# Fitting a nanobody to an archaeal RNA polymerase protein

This site posed a mixed chemical problem: exposed tyrosines on a beta sheet lay close to several acidic side chains, while a neighbouring helix presented both an arginine and an isoleucine. A binder had to cover the nonpolar surfaces without burying charges that had no partner. The target was a DNA-directed RNA polymerase sequence from Candidatus Altarchaeota, possibly a single domain, and the binder was a 115-residue nanobody.

Target sequence: MTIKFVEKKKGSIEVEFDDKVLPNLMRTDLIKHDVDSYCYDPHPLLPGYRLHVDAKDTMKEIKDSVNRVEKDWKDFGKAVTKTAATKTAATKTAATKKKPASKK

Starting nanobody: QVQLQESGGGLVQPGGSLRLSCAASGSISRLTAVGWYRQPPGKQREWVATIFRRGHLAYADSVKGRFAISRDNAKNTVYLQMNDLKPEDTAVYYCNANRGLRESWGQGTQVTVSS

Predicted complex (target, then binder):
Amino acid sequence: MTIKFVEKKKGSIEVEFDDKVLPNLMRTDLIKHDVDSYCYDPHPLLPGYRLHVDAKDTMKEIKDSVNRVEKDWKDFGKAVTKTAATKTAATKTAATKKKPASKK
Amino acid sequence: QVQLQESGGGLVQPGGSLRLSCAASGSISRLTAVGWYRQPPGKQREWVATIFRRGHLAYADSVKGRFAISRDNAKNTVYLQMNDLKPEDTAVYYCNANRGLRESWGQGTQVTVSS
């Protein structure tokens, strides 16, 4: 993944990605925390997708967003592990009494 | 939930100028981004220019130096001044606004550049 930081004005920054997933995830998190952000595709036939951030301290807001997203990803991983363990325990319990319960 | 209405399109000769207007039903000063996209005949919609809440301007390479985006917060209107128009600028031009994740599009205005 290629990432380029572009500094244009005090209070705003643009970051260019070669992928759309991470910048859209970041935009969503920033907006949820009252930080204006927008994504756009400067040339739809070429790689390059831009995240624009408006804030008093743009780098602080980006870093905070990265930390929040990282925590959310880790929490999701824990939930997946807990659900797999619960499904395994439910299967074992049901095998000693009845057929297993349906799981996602 | 901002409603957008474009105007100012038309038929113009190469080298000519047009000014597009995008009138918003509400305050544009609080919008995250307001800008213009265009869809040339038989092609996908492409980004043209954006003005961001803090006043930063961004332009597609194909229009830099020829187009200028501006806004008038008192009139809740965004403008696209298009100079030195070329046949490849022929398209339906759409106004686009974002307040956070809430996106709004206008219905479009036709610009035709033909000799």

Every structure and outcome here came from computer prediction, and none was checked by experiment. Numbering runs sequentially along each chain, without an antibody scheme. Target residues are always labelled as such, and "the parent" means the best design at that point.

In the starting model, A33, Y37, F52, N96 and N98 surrounded target Y38, while W47, F52 and A58 met target Y40. R53 formed a salt bridge with target D36, and CDR3 reached the helix carrying target R27 and I31.

## 1. R54G + N96Y + E103D

Under R54G + N96Y + E103D, predicted affinity moved sharply downward. In the parent, R54 in CDR2 lay against target D54 and A55, N96 in CDR3 hydrogen-bonded to target Y38, and E103 had no steady partner. The variant could not be placed reliably, so there were no new contacts to explain the loss. The starting design stayed the parent.

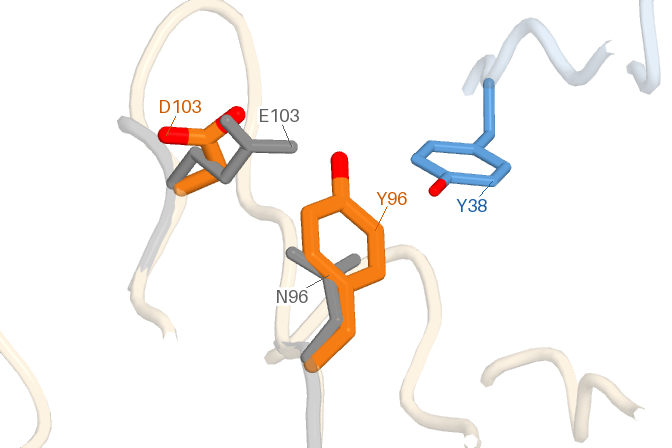
N96Y and E103D near target Y38, overlaid on the parent's pose, with old side chains gray, new ones orange and target residues blue. Here and below, any dashes link polar atoms that lie close in one sampled model; only those that persist from model to model count as bonds in the text.

## 2. T32I + N96Y + G100K

The modelled grip of the T32I + N96Y + G100K variant tightened, and it became the parent. In CDR1, I32 gave up threonine's hydrogen bond to target D36 but still rested on target D36 and S37. Y96 replaced a hydrogen bond to target Y38 with packing against it. K100 kept the backbone hydrogen bond to target R27, while its side chain lay on target I31 and formed a salt bridge with target D34.

Lysine plausibly suited that spot because it has a nonpolar stem and a charged tip. The set came out ahead even though N98 lost its hydrogen bond to target R27, but no single change could be credited.

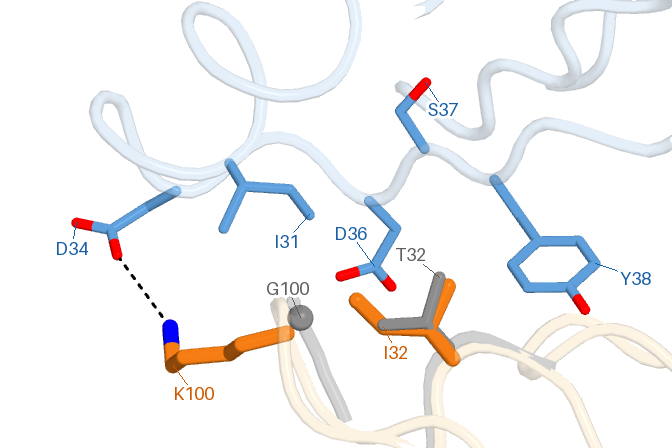
T32I and G100K with target I31, D34, D36, S37 and Y38.

## 3. R54S + Y96K + E103D

For the R54S + Y96K + E103D variant, predicted affinity fell relative to the parent. S54 hydrogen-bonded to target D54, K96 hydrogen-bonded to target Y38 in place of tyrosine's packing, and D103 only grazed target R27 and Y38. Elsewhere, Q44 left target P44, and K100 lost its backbone bond to target R27. The new polar contacts apparently did not repay these losses.

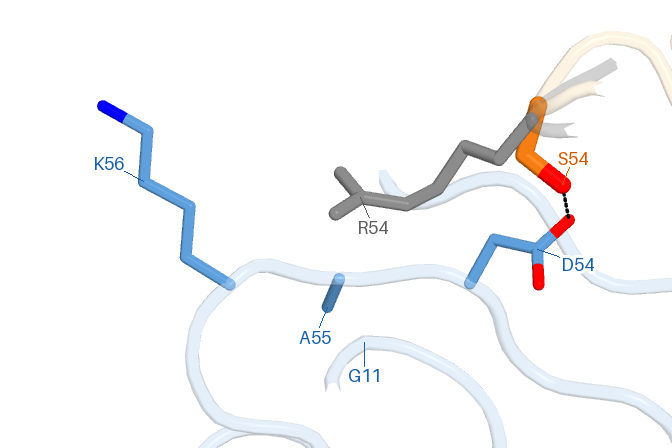
R54S beside target G11, D54, A55 and K56.

## 4. A58P + R99H + E103D

When it came to A58P + R99H + E103D, computed binding got better, and all three changes were carried forward. Their own contacts explained little. P58 in CDR2 brushed target E14 and Y40 as alanine had, position 99 still had no steady partner, and D103 grazed target R27 as well as target Y38.

Nearby, however, R54 gained a backbone hydrogen bond to target D54, and H56 gained a hydrogen bond to target E14. Proline restricts the backbone and may have settled CDR2, though it was never tested alone.

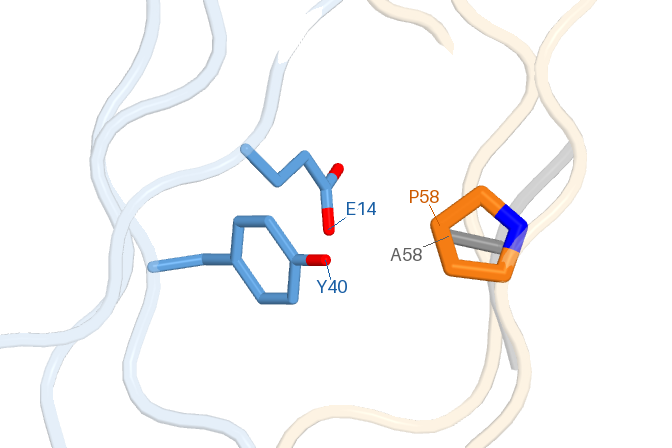
A58P with target E14 and Y40.

## 5. N98E + H99R + K100R

If N98E + H99R + K100R went ahead, the parent was predicted to be by far the better binder. These CDR3 changes altered N98, which lay on target Y38, and K100, which paired with target D34, while restoring arginine at 99. No dependable pose emerged. A carboxylate beside the target's tyrosine could have been costly to bury, but that remained a guess.

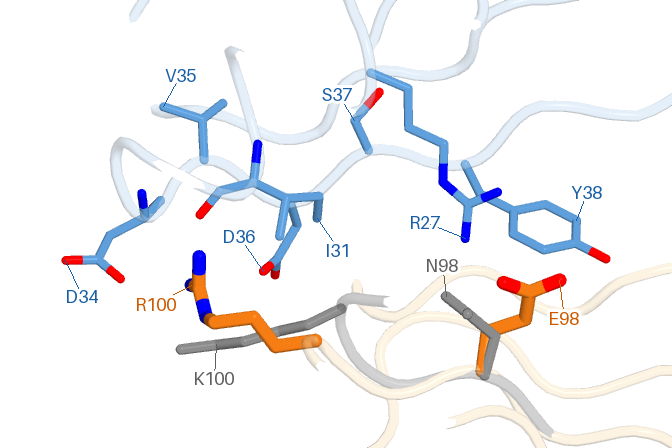
K100R and N98E on the parent's pose, near target R27, I31, D34 and Y38.

## 6. R54Y

Under R54Y alone, expected affinity moved downward. Arginine had touched target G11, D54 and A55 and made a backbone hydrogen bond to target D54. Tyrosine kept only the packing against target D54. A broad, rigid ring probably fitted this edge of the sheet less easily than a flexible chain.

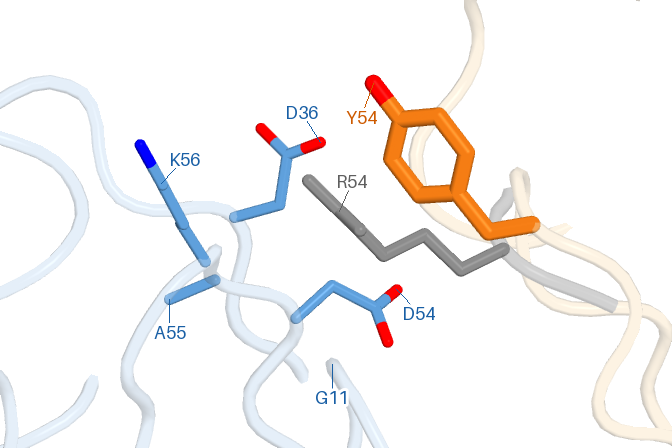
R54Y among target G11, D36, D54, A55 and K56.

## 7. I32P + L101Y + D103Y

The predicted grip of the I32P + L101Y + D103Y variant loosened greatly. In the parent, I32 met target D36, L101 made a hydrophobic contact with target I31, and D103 sat at the fringe. The variant had no trustworthy placement. Proline might have distorted CDR1, or the added rings might have crowded CDR3 against the helix.

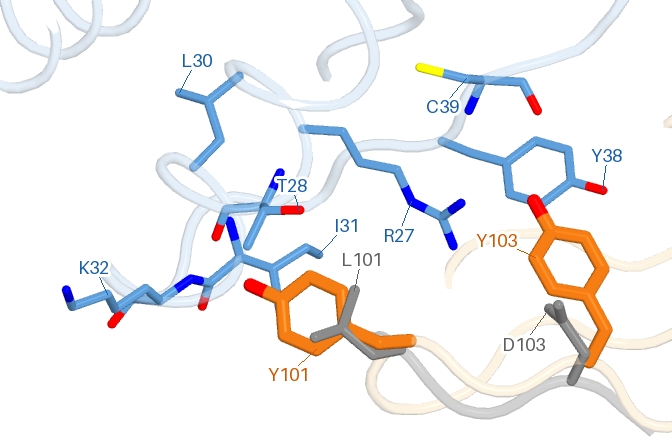
L101Y and D103Y on the parent's pose, near target R27, T28, I31 and Y38.

## 8. R54G

For the R54G variant, computed affinity stayed about level, and the parent was kept. Glycine lost arginine's packing against target G11, D54 and A55 but preserved the backbone hydrogen bond to target D54. The bond between H56 and target E14 also disappeared.

Set beside R54Y, this suggested that the backbone contact mattered more than the arginine side chain. It also hinted that R54G alone did not explain the first variant's loss, although the parent differed.

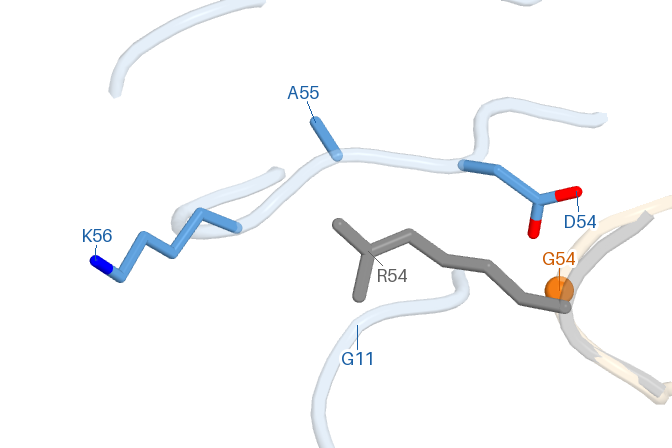
R54G beside target G11, D54, A55 and K56.

## 9. I32D + A33H + R54V

When it came to I32D + A33H + R54V, predicted binding got much worse, and the model settled on no clear pose. The parent's contacts suggested possible causes. Aspartate put a negative charge where I32 had touched target D36, histidine needed more room than A33 against target Y38, and branched valine might have disturbed the backbone bond to target D54.

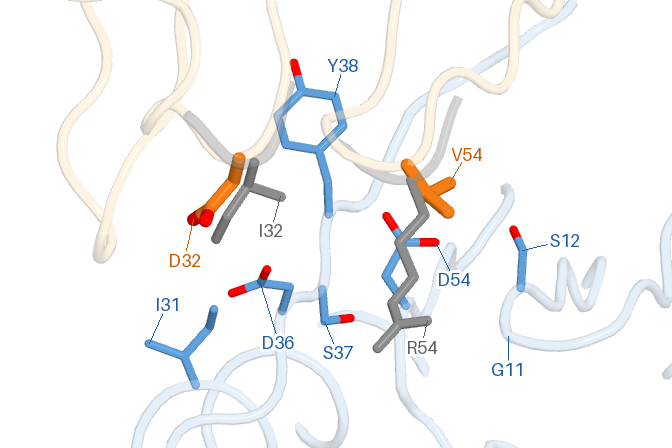
R54V and I32D on the parent's pose, near target G11, D36, S37 and D54.

## 10. F52L

If F52L went ahead, the parent was expected to be much the stronger binder. F52 in CDR2 had spanned target Y38, Y40 and H52. Leucine still reached target Y38 and H52 but missed target Y40.

The wider interface shifted too. I32 moved from target D36 to target I31, Q44 left target P44, and R54 left target G11, while T50 and P58 picked up target Y38 and Y40 respectively. Since leucine is also hydrophobic, the size and flat shape of the ring were probably what held the binder in register.

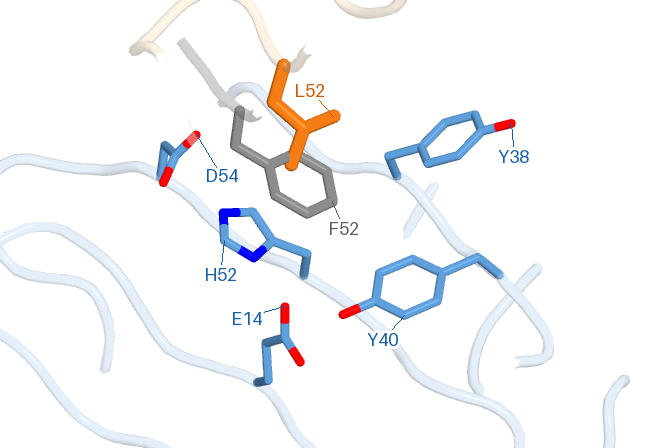
F52L with target E14, Y38, Y40, H52 and D54.

## 11. F52L + R54L + L101I

Under F52L + R54L + L101I, modelled affinity moved far downward. Besides removing the ring at 52, this variant replaced the arginine beside target D54 and reshaped the side chain on target I31. Its pose was too uncertain to read. F52L had been very costly alone and may have been sufficient here.

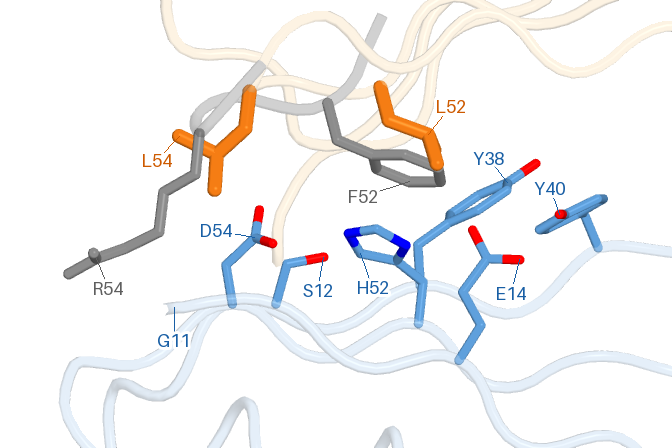
F52L and R54L with target G11, Y38, Y40, H52 and D54.

## 12. I32R + A33G + R54E

The computed grip of the I32R + A33G + R54E variant loosened drastically. Arginine could in principle have paired with target D36, but no reliable pose supported that. Glycine removed the methyl group that had touched target Y38, and glutamate brought a like charge toward target D54. Any of the three could have contributed.

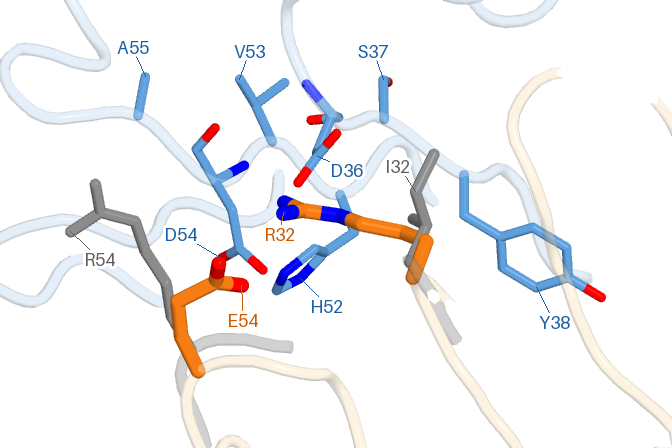
I32R and R54E on the parent's pose, near target D36, Y38, D54 and A55.

## 13. I32S + N98K + D103E

For the I32S + N98K + D103E variant, predicted affinity fell steeply, leaving the new contacts unresolved. Serine offered less surface to target D36, and lysine placed a long, charged chain where N98 had met target Y38. Earlier parents had carried glutamate at peripheral position 103, so that change seemed the least likely cause.

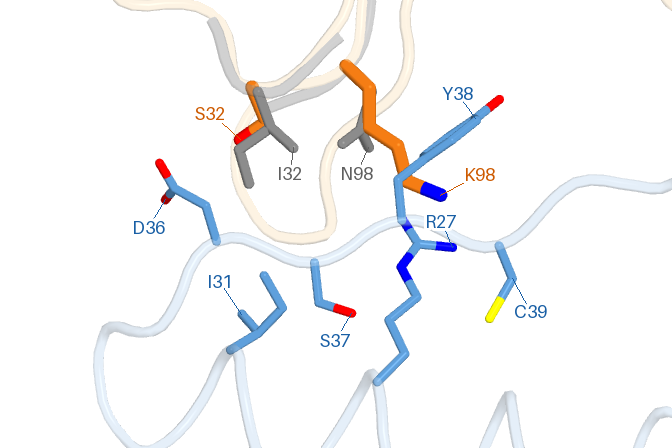
N98K and I32S on the parent's pose, near target R27, I31, D36 and Y38.

## 14. I32R + Y96W + K100L

When it came to I32R + Y96W + K100L, expected binding got far worse, with no credible placement. Leucine could not reproduce K100's salt bridge to target D34. Tryptophan kept an aromatic group for target Y38 but demanded more space, and arginine lengthened the side chain at target D36. Their effects could not be separated.

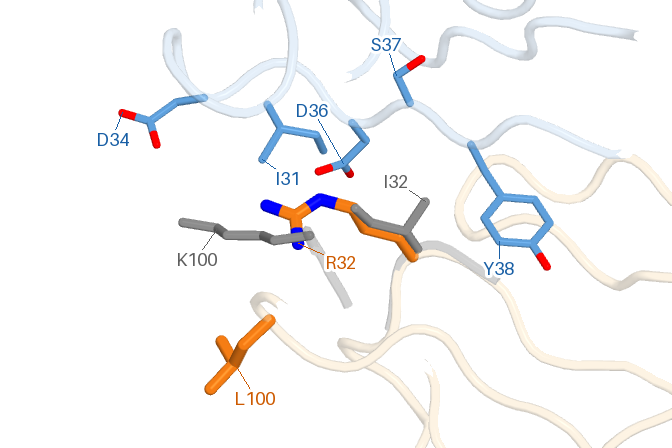
I32R and K100L on the parent's pose, near target I31, D34 and D36.

## 15. F52S + Y96L + K100W

If F52S + Y96L + K100W went ahead, the parent was predicted to remain the better binder by a wide margin. The variant removed the rings at 52 and 96 that had met target Y38, along with the charge facing target D34. No firm pose remained, and the loss at 52 was a likely contributor given F52L.

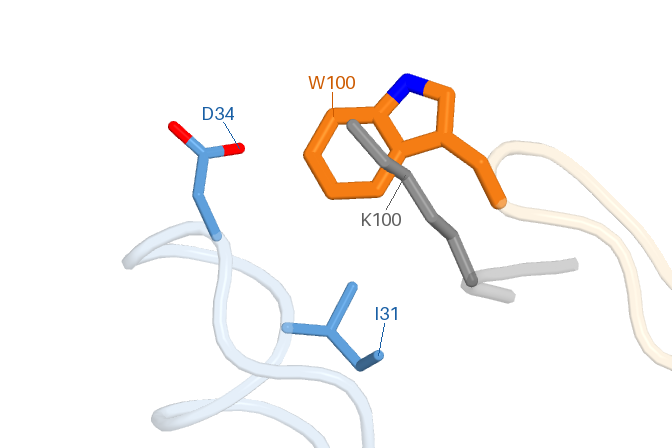
K100W on the parent's pose, beside target I31 and D34.

## 16. F52Y + R53A + Y96E

Under F52Y + R53A + Y96E, computed affinity moved strongly downward, and the binder's position became uncertain. Alanine could not keep R53's salt bridge to target D36, and glutamate replaced a ring on target Y38 with a charge. In that company, the effect of adding a hydroxyl at 52 could not be judged.

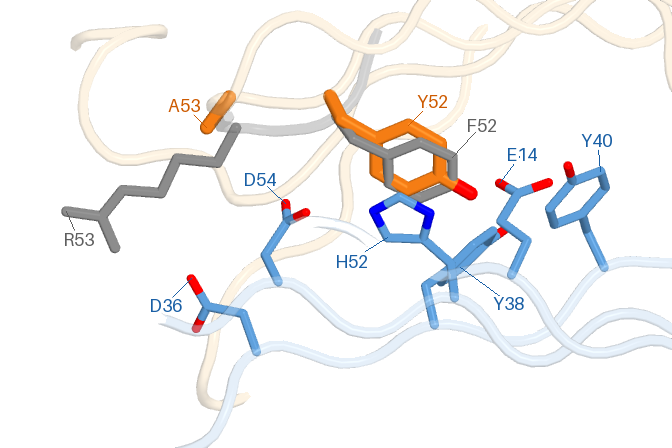
F52Y and R53A on the parent's pose, near target D36, Y38, Y40 and H52.

## 17. I32T + R54K + Y96N

The predicted grip of the I32T + R54K + Y96N variant loosened severely. It restored the starting residues facing target D36 and Y38 and kept a positive charge near target D54. Its contacts could not be assigned. Since position 54 had tolerated glycine, the result hinted that I32, Y96 or both mattered, although lysine was never tested alone.

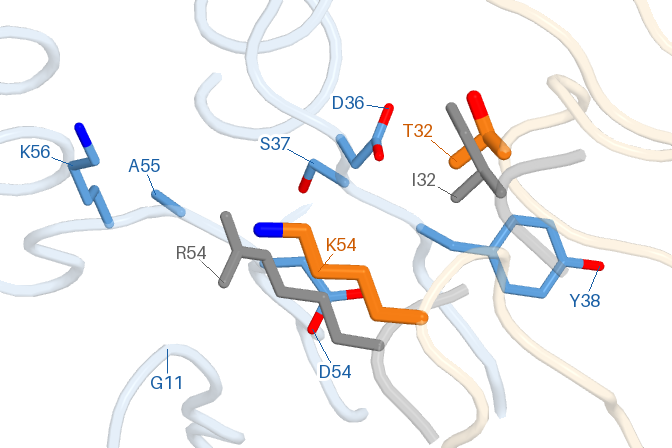
R54K and I32T with target G11, D36, S37, D54 and A55.

## 18. I32K + A33V + H56T

For the I32K + A33V + H56T variant, modelled affinity fell far below the parent's, without a convincing pose. H56 in CDR2 had lain across target E7, E14 and H52, hydrogen-bonding to target E14. Threonine may have been too short to cover that patch, but valine also added bulk at target Y38, and lysine altered the contact with target D36.

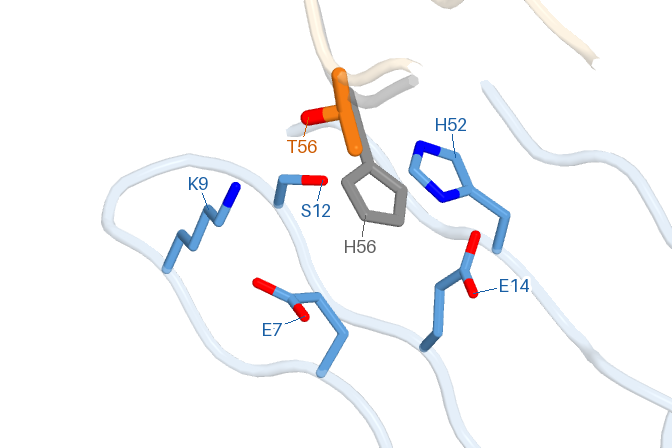
H56T on the parent's pose, near target E7, K9, S12, E14 and H52.

## 19. L57I

When it came to L57I, predicted binding got better, and the change was kept. Neither leucine nor isoleucine at this CDR2 position touched the target steadily, so contacts did not explain the gain. Isoleucine's preference for extended backbones may have steadied the segment between H56 and P58.

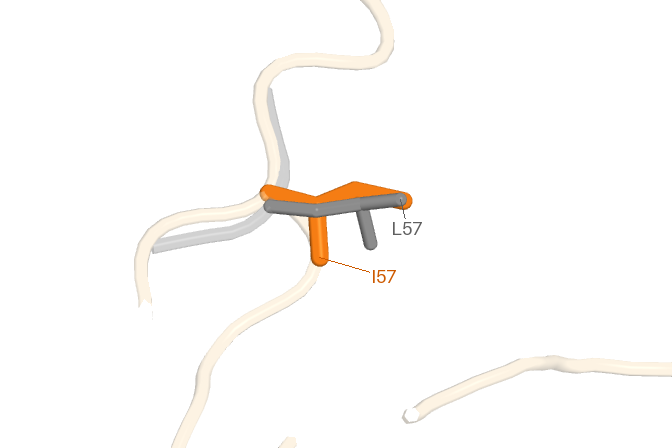
L57I, with no target residue close enough to be drawn.

## The resulting design and what the target favored

The best design was the L57I variant, carrying T32I + L57I + A58P + N96Y + R99H + G100K + E103D relative to the start. It was predicted to bind far better than the starting nanobody, with a confidently modelled interface.

Final nanobody: QVQLQESGGGLVQPGGSLRLSCAASGSISRLIAVGWYRQPPGKQREWVATIFRRGHIPYADSVKGRFAISRDNAKNTVYLQMNDLKPEDTAVYYCYANHKLRDSWGQGTQVTVSS

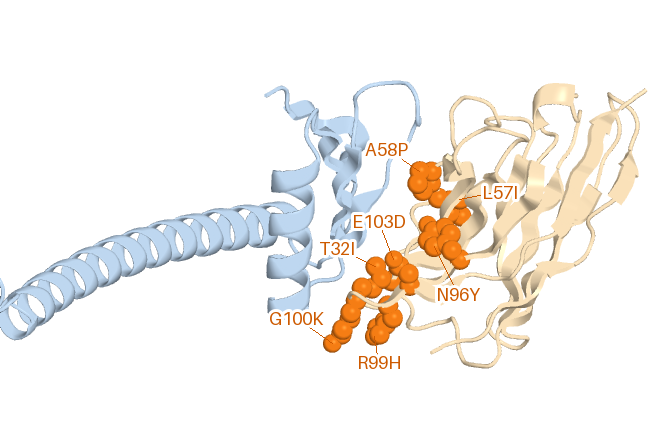
The final complex, with the target pale blue, the binder pale orange and side chains that differ from the start as orange spheres.

The predictions favored aromatic cover for the target's tyrosines. Phenylalanine at 52, spanning target Y38, Y40 and H52, had the clearest support from a single change. Y96, small A33, neutral N98 and hydrogen-bonding Y37 completed the surround of target Y38. The framework extended the contact, with W47 on target Y40 and P42, and Q44 and E46 on target P44.

Around that core, the favored designs paired R53 with target D36 and K100 with target D34. They placed aliphatic I32 against target D36, L101 against target I31, and H56 by target E14, though these positions were only ever changed in combinations. At 54, arginine or glycine preserved the backbone bond to target D54, and isoleucine was preferred to leucine at 57.

The predictions argued most directly against leucine at 52 and tyrosine at 54. More tentatively, they disfavored charges at 96 or 98, extra bulk at 33, replacing I32, and giving up either salt bridge.